# A nanobody against a rhodanese-like domain

A lone arginine, set in a loop, was the only basic residue at this site on the rhodanese-like domain-containing protein from Acidimicrobiales. The site also included loops bearing proline and glycine, and a helix with neighbouring glutamates.

Target sequence: MGQADRRRTTVAELLAEARRGLRRFGPEELAAALNAGPGTDPVPGSDARPLVIDIRDRDDRERTGMIPGSVSIPLLVLEWRCDPTAGHSHPAVQSLDQPLVTVCNEGYTSSFAAASLKRLGFEQAADLEGGVGGWGAAGLPLVQPSPPA

Starting nanobody (VHH): QVQLVESGGGLVQPGGSLRLSCAASGFKGDVVYMAWFRQAPGKEREGVSWLIFYVNQPTYVDSVKDRFTISRHNANNTVYLQMNMLKPEDTAIYYCAAAEIFKENGKYKLQYYWGQGTQVTVSS

Computed backbone of the complex, before any changes:
Amino acid sequence: MGQADRRRTTVAELLAEARRGLRRFGPEELAAALNAGPGTDPVPGSDARPLVIDIRDRDDRERTGMIPGSVSIPLLVLEWRCDPTAGHSHPAVQSLDQPLVTVCNEGYTSSFAAASLKRLGFEQAADLEGGVGGWGAAGLPLVQPSPPA
Amino acid sequence: QVQLVESGGGLVQPGGSLRLSCAASGFKGDVVYMAWFRQAPGKEREGVSWLIFYVNQPTYVDSVKDRFTISRHNANNTVYLQMNMLKPEDTAIYYCAAAEIFKENGKYKLQYYWGQGTQVTVSS
């Protein structure tokens, strides 16, 4: 008696699916967006700069530094700290229309994170191609994280 | 054409102060940061301080922290380096640097610029 061969989804297919319809910034493009004032490349219903969310652990943030102006929301708690109905929203996450840009070391896990935020209603969620590594390689500034309170 | 012009260098006794200025002009796009570097005789050029424009955040190398302050003019791309409690090891040529982001042919480019330098000498 034969059984049908098992079908499965590979990690590459999961990543491709997460990236379908996802905005992905290059490092220079993100730097330009962060340096632009309201209305330089206007998004209807938004006049805020992107919020960069560093989803890495403390060890990685300390090792490389962080993109200036970014906030730390580790991947494990990301959805809870962004969803306004959860009661634990990070103070910098202020609106479903806000452009949120997730970053990790090399730009893989951040795509899953950004797709998850889109499912929560953050339609402007995006990630950084190449991650913090690509940002630094482009010669853009990195700063040490603030000490814990 | 982008120009960075440093001024304010000179000779000062140990413990003294100087204020360097860097007047920048000619940018096509946005300034990401402006910075001060220095090069002492026989040594490689090293970073001293950066001002990251979009967050107005200063940073410093440890050796000048609490002695030097980077700031900028509110209305333009002029940055200052206030140098206090100067030591003989601060003797160097001080260079202003800037990083610019602009769009060219549909693509963002990051471009770096250097000034000509201004001499700071700390000596008895």

All structures and binding changes described here came from computer prediction, with nothing measured at the bench. Each mutant was made from the incumbent, the best design up to that point. Mutations always refer to the binder, and numbering runs sequentially along each chain, without an antibody scheme.

## The CDR2 tyrosine and its surroundings

Y54N with L110Q was predicted to weaken binding greatly. In CDR2, binder Y54 had rested against target L34, N35 and P68, hydrogen bonding to the P68 backbone and, through its own backbone, to target R49. In CDR3, L110 had met target L140. The mutant could not be placed reliably, but asparagine was plausibly too small to cover the same surface as tyrosine.

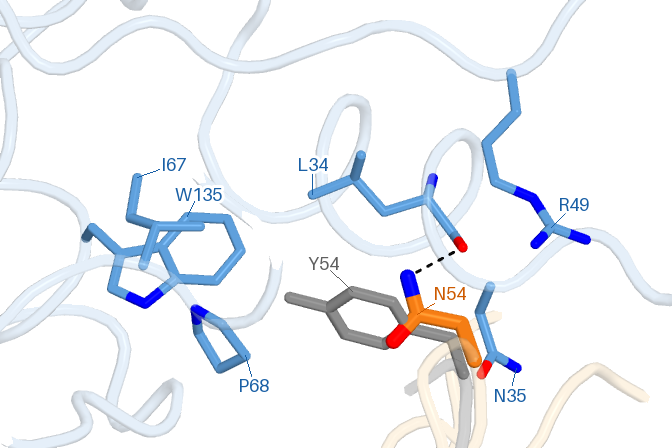
Y54N near target L34, N35, R49 and P68, with the old side chain gray, the new one orange and target residues blue. Here and below, any dashes link polar atoms that lie close in one sampled model; the text goes by what most predictions agree on, which may be fewer bonds.

Combining V32Q, Y54H, L110Y and Y112E also weakened predicted binding sharply. V32 in CDR1 had touched target P141, while Y112 in CDR3 had hydrogen bonded to the backbone of target A138 and G139. With all three loops altered and no dependable pose, no single mutation could be blamed.

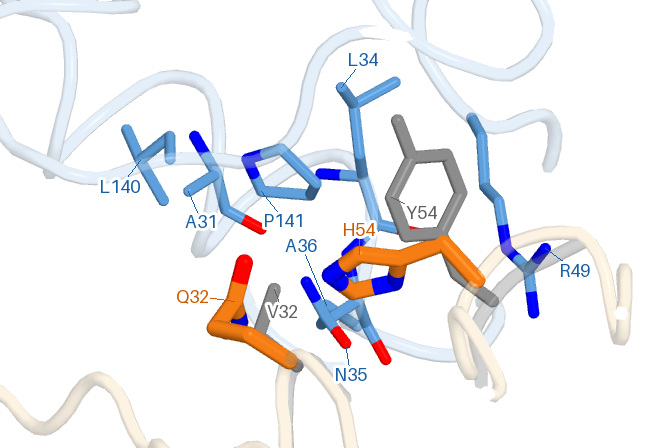
Y54H and V32Q, overlaid on the incumbent's pose, near target L34, N35 and P141.

For I52K with Y54F, the model predicted much weaker binding and gave no trustworthy complex. Binder I52, in CDR2, had lain against target P68 and P141, nonpolar rings that offer little to a charged lysine. Phenylalanine kept the aromatic ring but lacked the hydroxyl, so either mutation could have been costly.

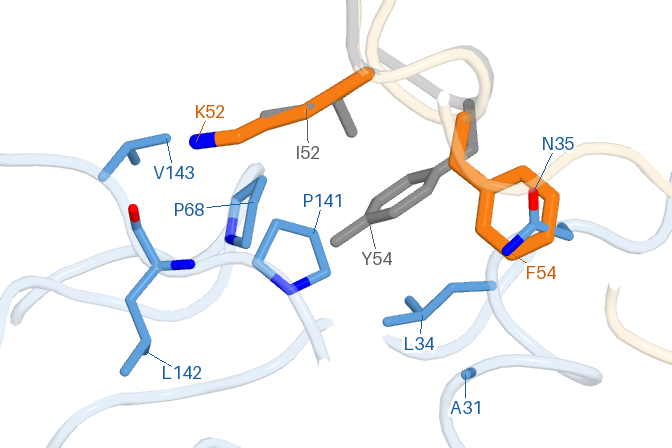
Y54F and I52K, overlaid on the incumbent's pose, near target L34, P68 and P141.

D30V with Y54I was predicted to weaken binding severely. In CDR1, valine kept the aspartate's contact with target N35 and added target A32. Isoleucine still met target L34, N35 and P68, but the hydrogen bonds at position 54 disappeared, as did that from binder Y112 to target A138. Nonpolar contact alone appeared insufficient.

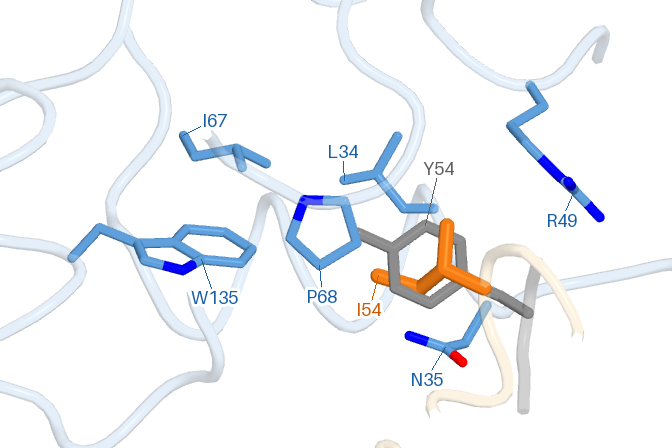
Y54I among target L34, N35, R49 and P68.

Pairing D30E with Y54L weakened modelled binding. Binder E30 reached target N35 and A36, and the leucine lay against target L34, R49 and P68 without hydrogen bonding. Again, an aliphatic side chain seemed an incomplete substitute for tyrosine.

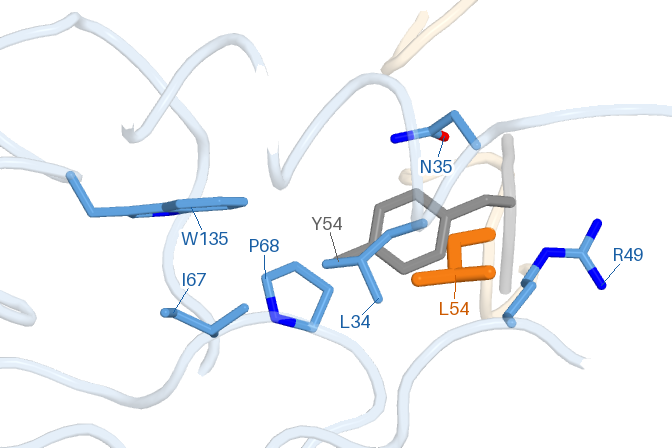
Y54L beside target L34, R49 and P68.

D30R with L110Q was predicted to weaken binding. Yet the arginine formed a salt bridge with target D41 and hydrogen bonds to target T40 and the N35 backbone, while the glutamine bonded to the backbone of target A138. These gains did not explain the result, though stripping water from polar groups can cost more than new bonds repay. The milder loss here also suggested that Y54N had contributed when it accompanied L110Q.

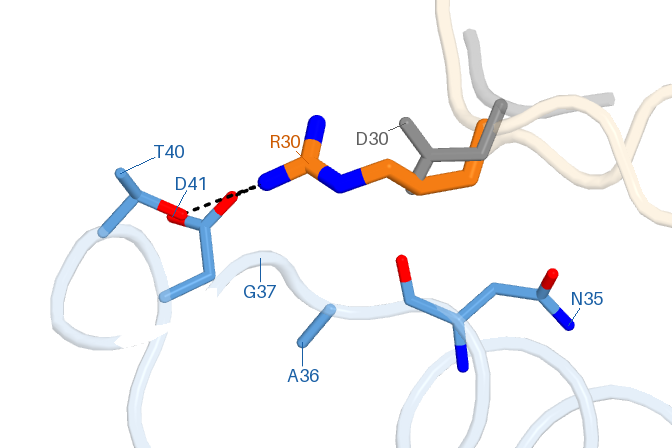
D30R near target N35, A36, T40 and D41.

Together, V31L, Y33M, Y54P and Y108R weakened predicted binding greatly. In CDR1, V31 had grazed target N35 and Y33 had met target P141, while Y108 in CDR3 had lain along target E28, E29 and A32. No reliable pose emerged. Proline at position 54, lacking both an aromatic ring and a backbone NH, was one plausible cause.

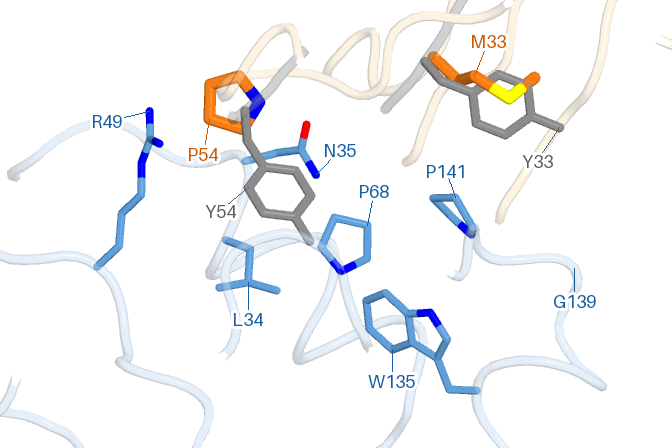
Y54P and Y33M, overlaid on the incumbent's pose, near target R49, P68 and P141.

## CDR3, the target helix and the adjoining loops

V32I with Y108A left predicted binding about the same, so the starting design remained the incumbent. Binder I32 added contacts with target A31 and N35, whereas binder A108 retained only target E28. Either the large ring at 108 was dispensable or a gain offset a loss.

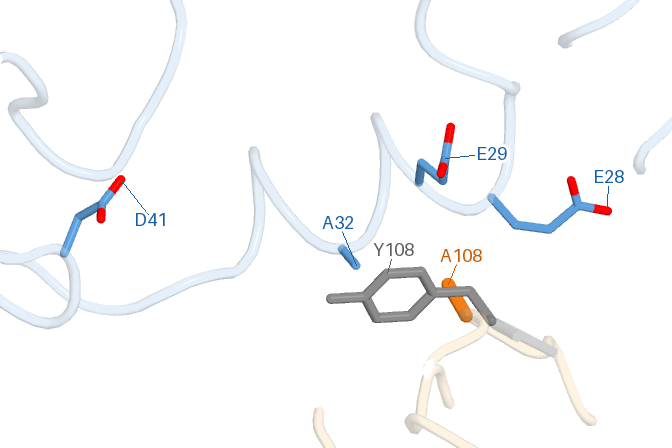
Y108A facing target E28, E29 and A32.

K103Y with Y108P, both in CDR3, was predicted to strengthen binding, and this mutant became the incumbent. The proline kept contact with target E28 and E29, and binder Y103 brushed target A32, where lysine had made no lasting contact. Elsewhere, binder T59 gained target V143 and binder I101 lost target E28. Proline may have stiffened the loop, but neither mutation was tested alone.

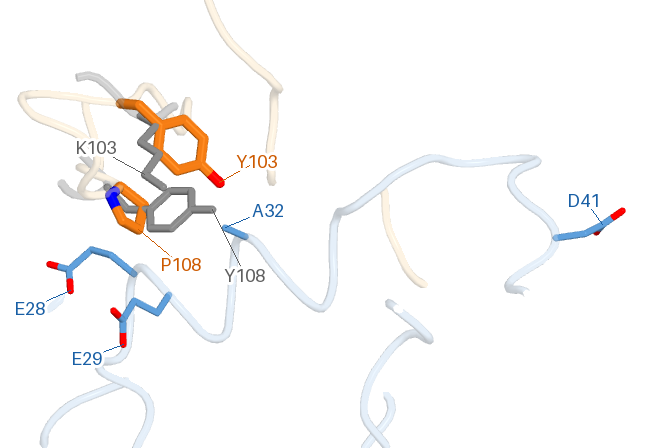
Y108P and K103Y beside target E28, E29 and A32.

Y33H with Y54R weakened computed binding greatly, and the nanobody adopted a different pose. Histidine still met target P141 but lacked the hydrogen bond that binder Y33 made to the target G139 backbone in this incumbent. Binder R54 gave up the tyrosine's contacts and sat near target R49, where like charges probably repelled.

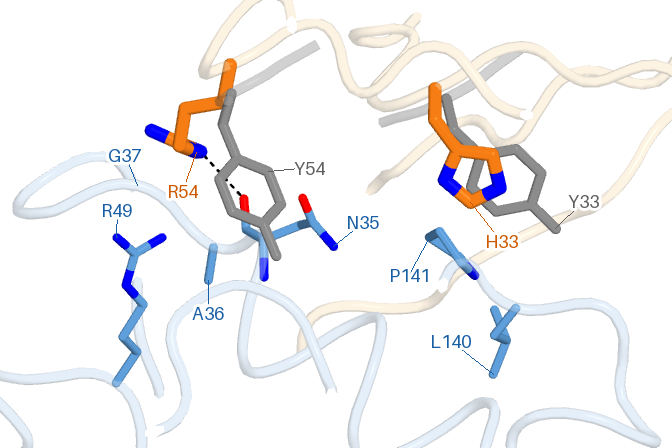
Y54R and Y33H near target N35, R49 and P141, with the old binder overlaid on the new pose.

The mutant carrying V55W, P108R, L110V and Y112V was predicted to bind far more weakly. V55 in CDR2 had touched target P68, and the three CDR3 residues had spanned the target's glutamates and its A138 to L140 stretch. Arginine might seem a natural partner for glutamates, but without a credible pose its effect could not be read.

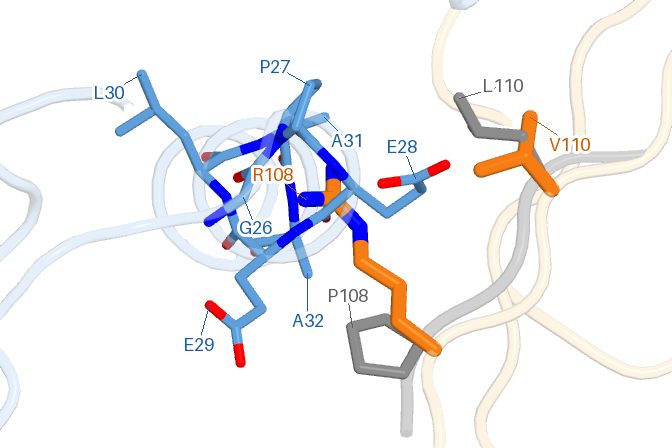
P108R and L110V, overlaid on the incumbent's pose, near target E28, E29 and A32.

Y33V with I101M brought a large drop in predicted binding. In CDR3, methionine met target A31 and A32 just as isoleucine had. Valine stayed against target P141 but lost the bond to target G139, and the backbone bond from binder V31 to target N35 also vanished. The contacts pointed toward loss of the tyrosine, without clearing I101M.

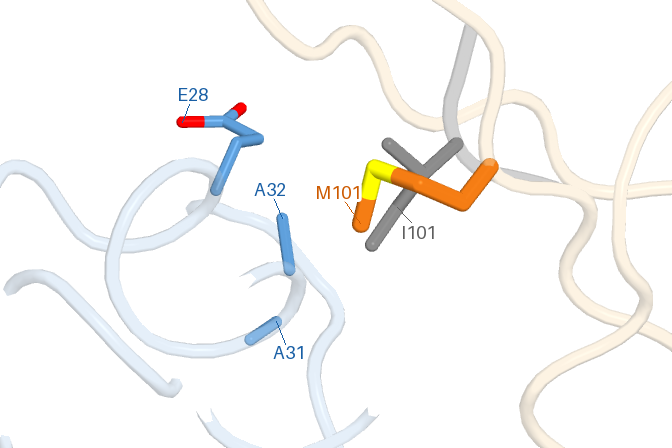
I101M against target E28, A31 and A32.

## The rim along the target loops

D30G with V55N was predicted to strengthen binding, and both mutations were carried forward. Binder position 30 only skimmed target N35 before and after. The asparagine traded valine's firmer contact with target P68 for a light touch on P68 and G69, while binder Q57 gained target V143. A small settling of the loops was possible, though the contacts offered no clear cause.

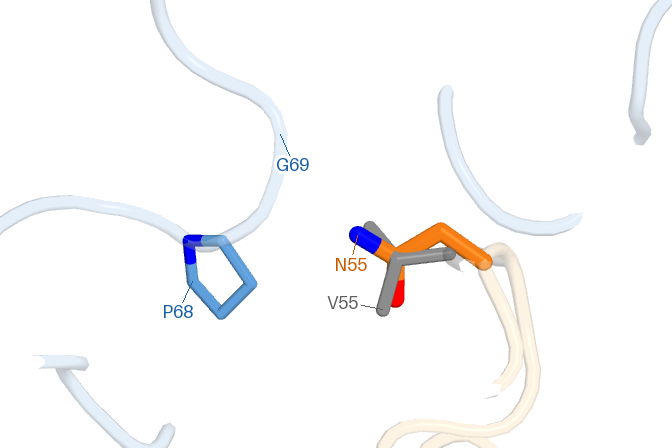
V55N beside target P68 and G69.

N55M with Y112D weakened predicted binding. Methionine sat more closely against target P68 and G69, but aspartate lost the tyrosine's hydrogen bond to the target A138 backbone. Binder Y33, Q57 and L110 also lost their links to target G139, V143 and E28, respectively. A snugger fit at one spot apparently failed to offset losses elsewhere.

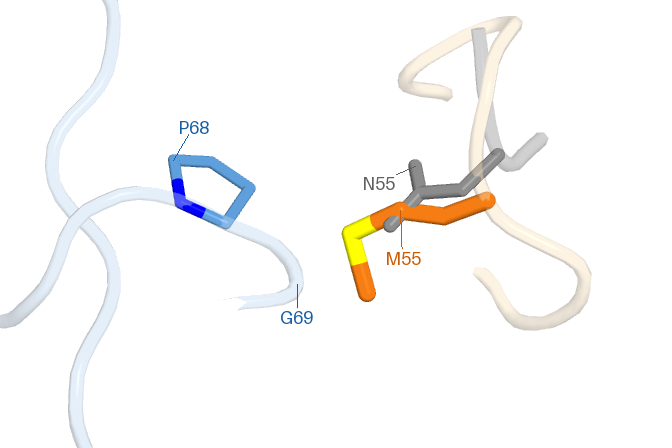
N55M beside target P68 and G69.

K28T, Q57E, A99L and Y112K together strengthened predicted binding and passed into the incumbent. In CDR3, L99 reached target L140, which alanine had not, making added hydrophobic contact a plausible contributor. Position 28 in CDR1 stayed off the target, and E57 in CDR2 only grazed target P68, G69 and V143. Binder V32 gained target P141, while the hydrogen bonds from binder Y112 and Y33 were lost, so neither bond seemed essential.

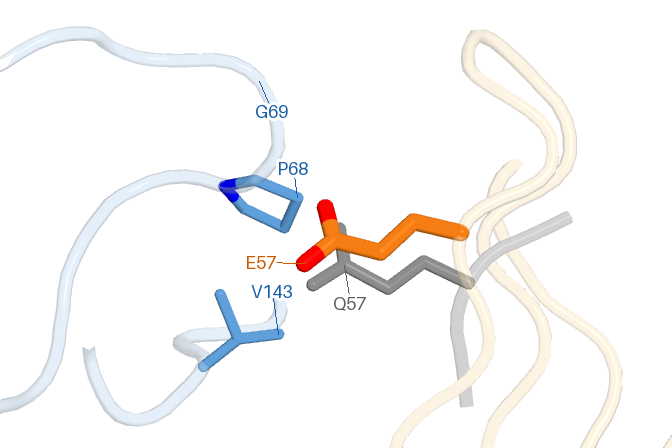
Q57E near target P68, G69 and V143.

## CDR1 and target P141

Y33E with E57D was predicted to weaken binding greatly. Binder E33 scarcely reached target P141, the shorter D57 lost steady contact with the target, and the pose shifted, with binder I101 leaving target A31. A carboxylate was probably a poor replacement for an aromatic ring against proline.

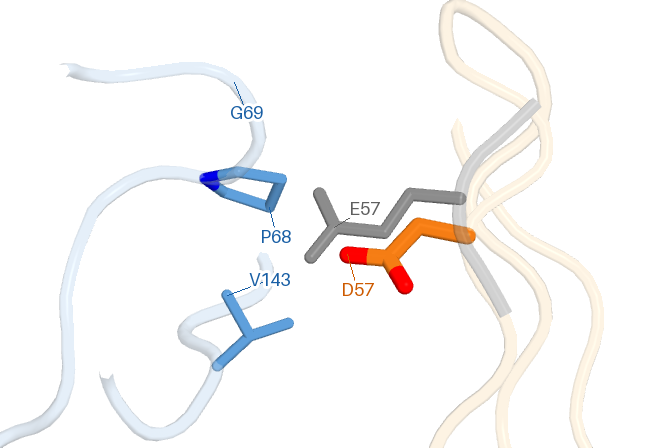
E57D near target P68, G69 and V143.

With V31L and Y33L, modelled binding weakened. Binder L31 gained a backbone hydrogen bond to target N35 and binder L33 still met target P141, so the contacts alone did not account for the loss. Tyrosine's broad face may have fitted the proline better than any replacement tried.

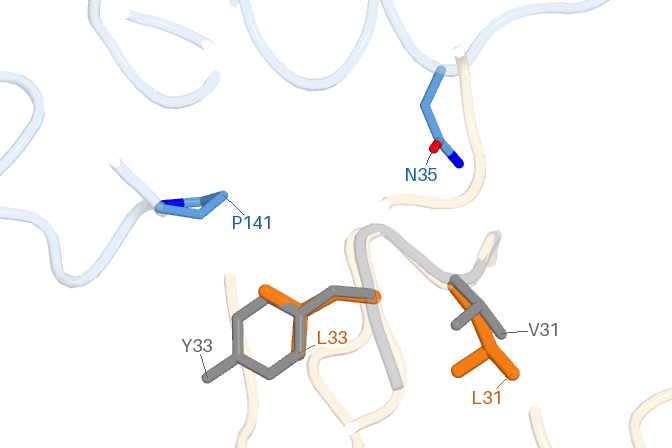
Y33L and V31L beside target N35 and P141.

## The whole interface

The best design carried K28T, D30G, V55N, Q57E, A99L, K103Y, Y108P and Y112K. It was predicted to bind far more strongly than the starting nanobody, with a confidently modelled interface.

Final sequence: QVQLVESGGGLVQPGGSLRLSCAASGFTGGVVYMAWFRQAPGKEREGVSWLIFYNNEPTYVDSVKDRFTISRHNANNTVYLQMNMLKPEDTAIYYCAALEIFYENGKPKLQKYWGQGTQVTVSS

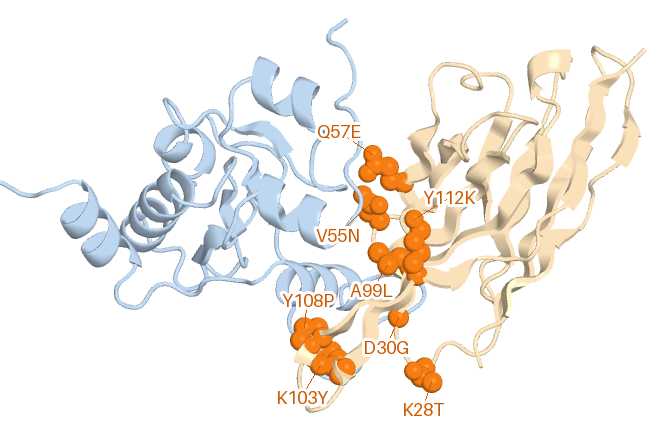
The final complex, with the target pale blue, the binder pale orange and side chains that differ from the start as orange spheres.

The predictions favored tyrosines against the target's prolines: binder Y54 on target P68 and L34, with hydrogen bonds to target R49 and the P68 backbone, and binder Y33 on target P141. Every mutant that replaced either tyrosine fared worse, although each also carried other mutations.

Around them, the favored side chains were mostly nonpolar. Binder V32 and I52 met the target prolines, binder L99 and L110 covered target L140, binder T59 touched target V143, and binder I101 and P108 lay along the helix. At the rim, the binder accommodated glycine at 30, asparagine at 55 and charged residues at 57 and 112.

The predictions argued against combinations that placed charge at binder positions 33, 52 or 54, including a positive charge near target R49. They also gave no support for trading the nonpolar contacts away merely to add hydrogen bonds or a salt bridge at the edge.